# A minibinder on the strands and loops of a BFN domain

The binder covers a largely nonpolar patch on a BFN domain-containing protein, where several β-strands expose alanine, leucine, proline and valine side chains. Loops border the patch and offer backbone groups for hydrogen bonding. The binder, a 76-residue miniprotein, meets this surface mainly with three strands of its own.

Target sequence: MSLVRLTIKGISYSQTQNGAYALLLSEVDGEKQLPIVIGAFEAQSIAIALEKDIKPPRPLTHDLFKSFAERFSIIVKQVIIHKLVDGVFYSSLICERDKIEEIIDARTSDAIALALRFNAPIFTYKNILDKAGIFLKSNENTTEVEKDKASNTELIIEDVLKQSSEITNKPDPSSNKSLKQLEQELDEAVNNEDYEKAARLRDEISKRK

Starting binder: GPVYIYQNGYSLLFVYDEKGRPHIVILPDPPSEEQIKELYEFLRKNGYDVSYEELMEFRRTGKLPEHLIRAIRERQ

Computed backbone of the complex, before any changes:
Amino acid sequence: MSLVRLTIKGISYSQTQNGAYALLLSEVDGEKQLPIVIGAFEAQSIAIALEKDIKPPRPLTHDLFKSFAERFSIIVKQVIIHKLVDGVFYSSLICERDKIEEIIDARTSDAIALALRFNAPIFTYKNILDKAGIFLKSNENTTEVEKDKASNTELIIEDVLKQSSEITNKPDPSSNKSLKQLEQELDEAVNNEDYEKAARLRDEISKRK
Amino acid sequence: GPVYIYQNGYSLLFVYDEKGRPHIVILPDPPSEEQIKELYEFLRKNGYDVSYEELMEFRRTGKLPEHLIRAIRERQ
Repeated sequence: MSLVRLTIKGISYSQTQNGAYALLLSEVDGEKQLPIVIGAFEAQSIAIALEKDIKPPRPLTHDLFKSFAERFSIIVKQVIIHKLVDGVFYSSLICERDKIEEIIDARTSDAIALALRFNAPIFTYKNILDKAGIFLKSNENTTEVEKDKASNTELIIEDVLKQSSEITNKPDPSSNKSLKQLEQELDEAVNNEDYEKAARLRDEISKRK
Repeated sequence: GPVYIYQNGYSLLFVYDEKGRPHIVILPDPPSEEQIKELYEFLRKNGYDVSYEELMEFRRTGKLPEHLIRAIRERQ
């Protein structure tokens, strides 16, 4: 089996609004692209890593992973997308500490997010690319840079970041209430036999402890 | 190349718009009726001759009509 190097072409916008995106990986020395379905949070993490000038206010999970690994002198040398079973891609992180190599199973979306942070090359096998690779022709004029409005195969960093920001900025009706107030409302809900409301209040109280 | 593939509970449809730009339409399996309406409108806007009823059959069976597959492939 021969390794084929991939690079990230972009993240495709989904028209279905179902929280799924397609990550497009391009064959470096060829014309095939490997499309990988990823979730919105993985898309955000990858988009931030691709846009070098964006710094989230708090580290994402993949930033934390990189910091943790570096504090213990662990690097990610490369990522290999090595298996496709029933429409699911499997990836390995090839890690190293003190010249000892370790191979760690990872979801492909996580492996790519980490590869970007470690500046690690991304590979797959030729047979996987033959099985799942596609040809998407480019509609780009080499003399014009007007592609960011019309194609859904382009990088959509701003839309991905906006969607994630909406999750963190949504008002929570109970967020302005003290723990004491929530406990009083819970007592009232139980006394009124409103057990659906009581369950919601109990869950909110648990979050604050 | 393929017209569509199945991956991780989704159907990915590879179509080209009127200007020849590629699009990837991501649909859950099965898509909702609203998602079929959105797919229908997108395909009709971009010159694909497909009926809404054929796309509702796709929703039910998971199979696109053969003439649509050929039309998409011809633009690849």

Every structure and every verdict on binding here comes from prediction, not measurement. Each variant is made from the current lead, initially the starting binder, and compared with it. Residues belong to the binder unless marked as the target's.

## The binder's sheet

The first variant, F14E/Y16W, alters strand 2, where F14 lies against target P35 and I134, and Y16 both touches target K137 and hydrogen-bonds to its backbone. Predicted affinity is lower. E14 now meets target L136, W16 finds no stable partner, and P2 loses target I134. A carboxylate is probably a poor substitute for a ring between nonpolar residues, though the loss of the tyrosine's hydrogen bond may matter as much.

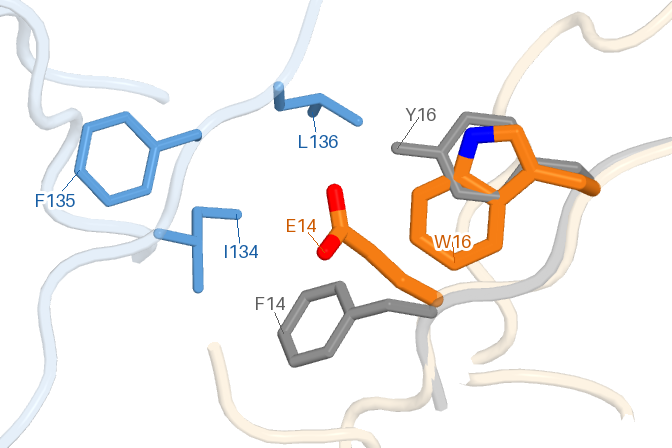
F14E/Y16W near target I134, F135 and L136, with the old binder laid onto the new pose, old side chains gray, new ones orange and target residues blue. In every panel, a dashed line is a polar contact in that particular model; only those that persist from model to model count as bonds in the text.

In strand 3, P22K/H23A replaces a proline resting on target L136 and T153 and a histidine touching target N152. The calculation strongly disfavors the pair. No reliable binding mode emerges, so there are no new contacts to inspect. Proline may have supplied both a compact nonpolar surface and useful backbone restraint.

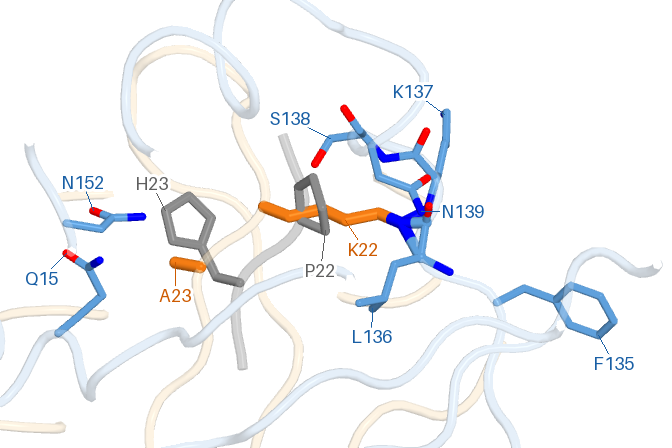
P22K/H23A beside target Q15, L136, N139 and N152.

Y6F/L12F removes a hydroxyl from Y6 in strand 1, which only grazes target G87, and enlarges L12 in strand 2, which sits on target V37. This variant ranks lower. F6 has no lasting contact, while F12 spreads across target A22, P35, I36 and V37. That wider reach does not explain the result; the ring may crowd the interface, or the hydroxyl may be missed.

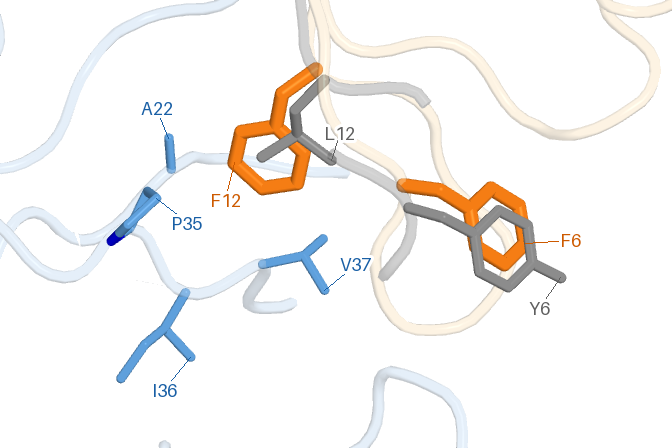
Y6F/L12F with target A22, P35, I36 and V37.

I24L/I26V changes both isoleucines of strand 3. I24 covers target A22 and L24, and I26 covers target S14, A20, Y21 and A22; their backbones hydrogen-bond to target N152 and T16, respectively. The change is predicted to be harmful. The binder shifts: its new leucine adds target S12, while V26 leaves target S14 and bonds to target N18 instead of T16. Side-chain shape seems to help set the position of this strand.

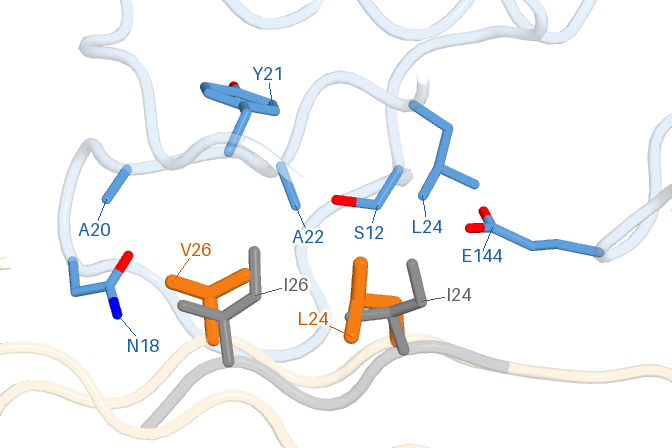
I24L/I26V among target S12, N18, A20, Y21, A22 and L24.

F14H/E38D puts an imidazole where the phenyl ring meets target P35 and I134, and shortens a helix 1 glutamate that just brushes target T16. Predicted affinity is far lower, and the binder cannot be placed with confidence. Together with F14E, this suggests that position 14 needs a nonpolar side chain, although neither replacement is tested alone.

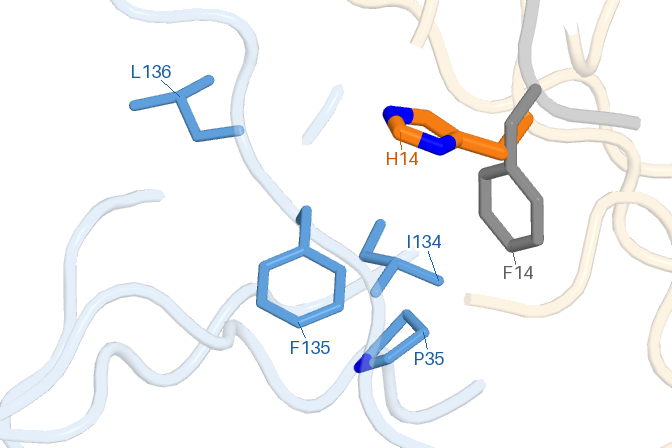
F14H beside target P35, I134, F135 and L136.

With I24M/F42L, the isoleucine over target A22 and L24 becomes methionine, and the helix 1 phenylalanine against target Q15 becomes leucine. The variant is disfavored by the calculation. L42 still reaches target Q15, and M24 forms a backbone hydrogen bond with it, but gives up target L24 and N152. I26 also loses its bond to target T16. Flexible methionine may seat the strand less precisely than β-branched isoleucine.

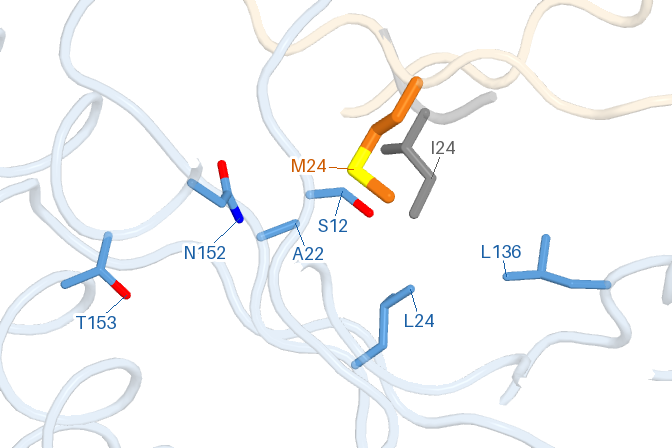
I24M with target S12, A22, L24 and N152.

N8M/L12V pairs a replacement in the loop after strand 1, where N8 shares a backbone hydrogen bond with target G87, with a shortening of the leucine on target V37. It ranks lower than the current lead. M8 keeps the bond and adds target V88, but V12 scarcely reaches target V37. With both phenylalanine and valine appearing in lower-ranked variants, leucine may be the size that fits position 12.

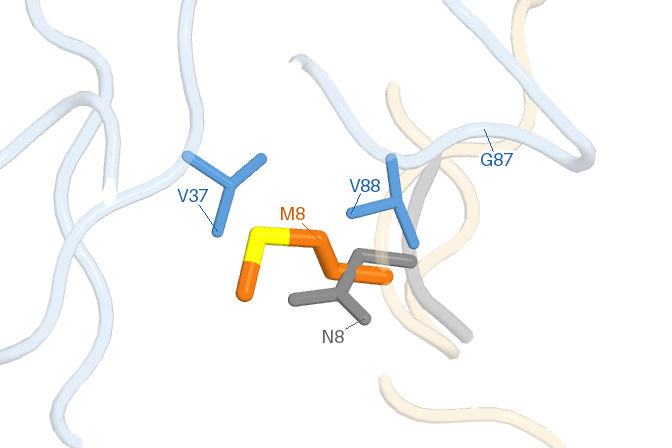
N8M near target V37, G87 and V88.

Back in strand 3, H23T/I26S exchanges the histidine beside target N152 and the isoleucine over target S14 and A20 to A22 for small hydroxyl-bearing residues. This is predicted to be very harmful, leaving no trustworthy model of the complex. Serine would probably leave uncovered the nonpolar surface that isoleucine buries.

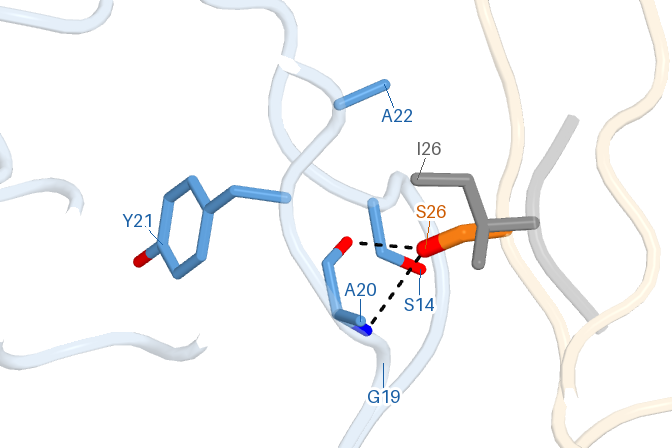
I26S with target S14, A20, Y21 and A22.

## Helix 1 and the loop around target T16

Q35N/K37R lies in helix 1, where Q35 makes glancing contact with target T16 and N18, and K37 has no consistent partner on the target. The calculation favors this variant, and it becomes the current lead. N35 only skims target T16 and Q17, and R37 still makes no stable contact, so their own contacts do not explain the gain. The effect could be indirect, since nearby E38 now rests on target T16 and bonds to the backbone of target Q17.

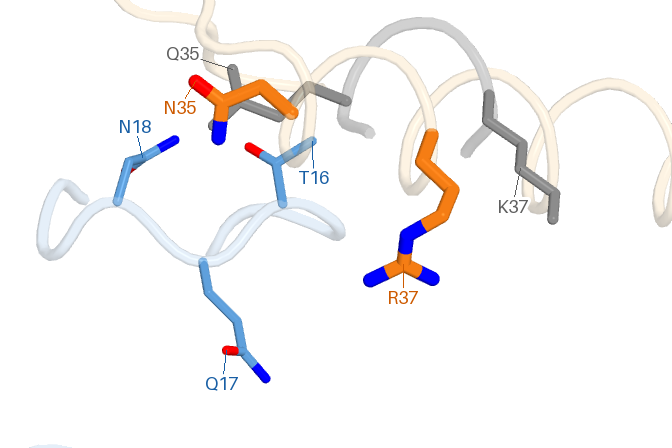
Q35N/K37R near target T16, Q17 and N18.

I5M/E38L replaces that glutamate, along with a strand 1 isoleucine that hardly reaches target P35. Predicted affinity is higher, and both replacements are carried forward. M5 settles against target P35, as does L12. L38 keeps contact with target T16 without the bond to target Q17, while F42 eases away from target Q15. Methionine's longer reach and leucine's fit against the threonine methyl group are both plausible contributors.

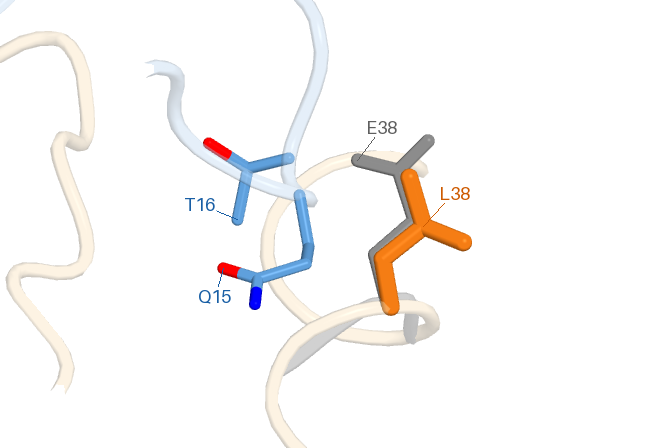
E38L beside target Q15 and T16, with the old binder laid onto the new pose.

## The outer strands and adjoining loops

In the current lead, H23 hydrogen-bonds to the backbone of target A150, while I26 covers its usual patch and makes backbone bonds to target S14 and T16. Replacing them in H23G/I26N gives a variant that ranks far lower, with no dependable placement on the target. As with serine, a polar residue at 26 probably suits this patch poorly. Both variants also remove H23, however, and glycine may loosen the strand.

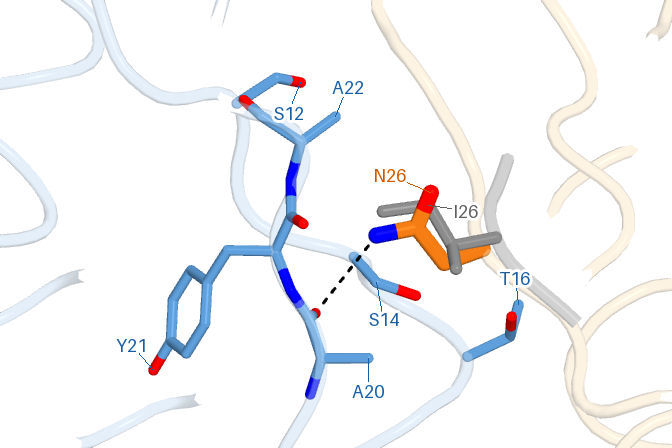
I26N among target S14, T16, A20, Y21 and A22.

Q7D/G9S concerns the end of strand 1 and the following loop. Q7 hydrogen-bonds to the backbone of target P35 and V37 and lies against target I36, V37 and F89; G9 lightly touches target R202. The calculation heavily disfavors the variant and yields no convincing complex. Aspartate is shorter than glutamine and lacks its amide donor, so it probably cannot reproduce those bonds. Serine might also strain a turn suited to glycine.

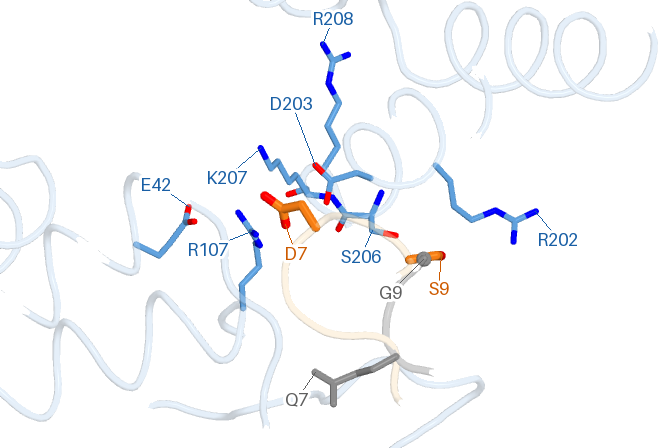
Q7D/G9S laid onto the earlier design's pose, with target E42, R107, R202 and S206.

I24L/F42L combines two replacements already seen with other partners. Here I24 touches target A22, L24 and T153 and bonds through its backbone to target N152, while F42 only brushes target Q15. Predicted affinity is lower. The binder moves, bringing the leucine at 24 onto target S12 to Q15 while it retains target A22. L42 meets target Q15, and Q7 loses target I36. Both I24L variants shift, supporting the idea that isoleucine helps position the sheet.

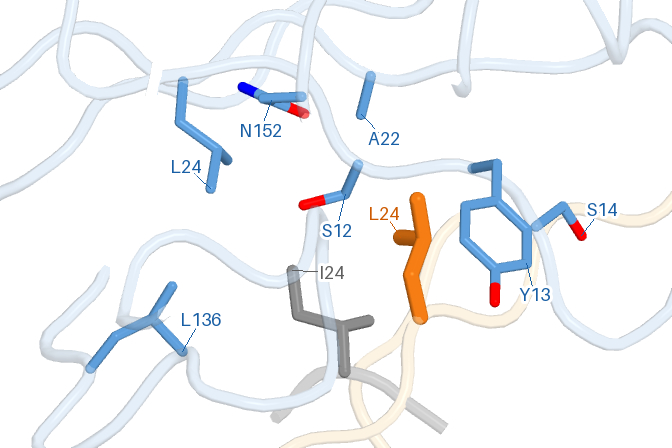
I24L with target S12, Y13, S14, A22 and L24.

N8V/L38I introduces two β-branched residues. In the current lead, N8 bonds to target G87 and S206 and touches target V88, and L38 rests on target T16. The pair is predicted to diminish binding. Those contacts persist except the bond to target S206; elsewhere M5 gains target A132, but Q7 loses target I36 and L12 loses target P35. Branching near the backbone may suit the loop or the helix less well.

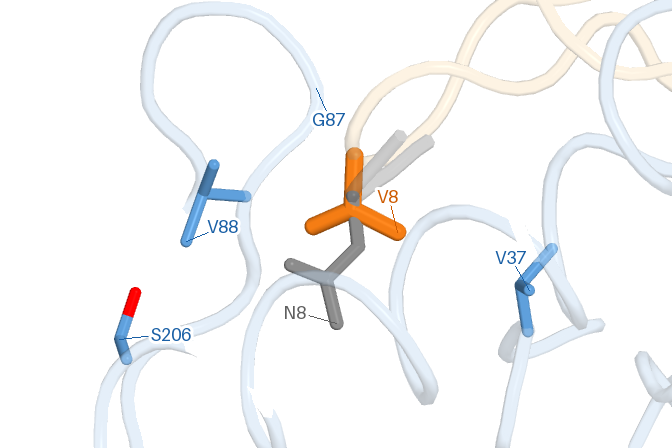
N8V near target V37, G87, V88 and S206.

P2R/V25L changes a proline near the N-terminus that touches target I134 and a strand 3 valine against target T16. It is predicted to boost binding and becomes the current lead. R2 hydrogen-bonds to the backbone of target K131, and L25 stays on target T16. M5 gains target A132, I26 gains target V37 and F42 returns to target Q15, while Y10, P22 and I24 release target A20, T153 and N152, respectively. Either the new bond or the rearranged packing could account for the gain.

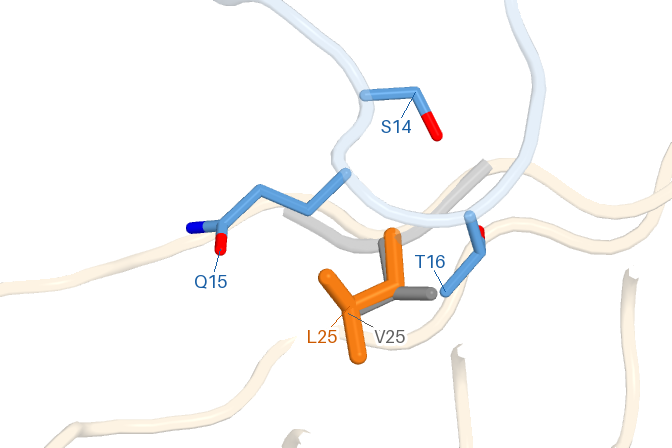
V25L beside target S14, Q15 and T16.

## The whole interface

The best design overall is P2R/I5M/V25L/Q35N/K37R/E38L. It ranks far higher than the starting binder, and its interface is predicted with confidence.

Final binder: GRVYMYQNGYSLLFVYDEKGRPHILILPDPPSEENIRLLYEFLRKNGYDVSYEELMEFRRTGKLPEHLIRAIRERQ

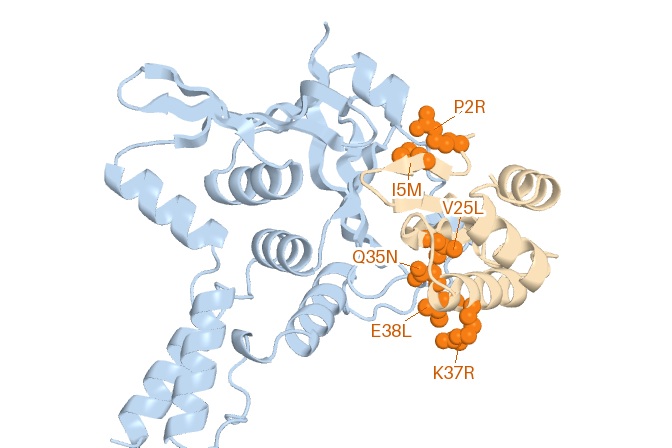
The final complex, with the target pale blue, the binder pale orange and side chains that differ from the start as orange spheres.

The predictions favor a closely fitted nonpolar sheet: leucine at 12 on target P35 and V37, phenylalanine at 14 against target P35 and I134, and isoleucines at 24 and 26 around target A22. They also favor keeping hydrogen bonds to the target backbone, from Q7 to target P35 and V37, N8 to target G87 and Y16 to target K137, and retaining P22 and H23.

Predicted gains come around that core, in variants with arginine at 2 reaching target K131, methionine at 5 on target P35, and asparagine at 35 and leucines at 25 and 38 around target T16. Since all replacements come in pairs, each individual preference is an inference. The calculation argues against resizing position 12 or reshaping position 24, and most strongly against variants that put histidine at 14, a small polar residue at 26, lysine at 22 or aspartate at 7.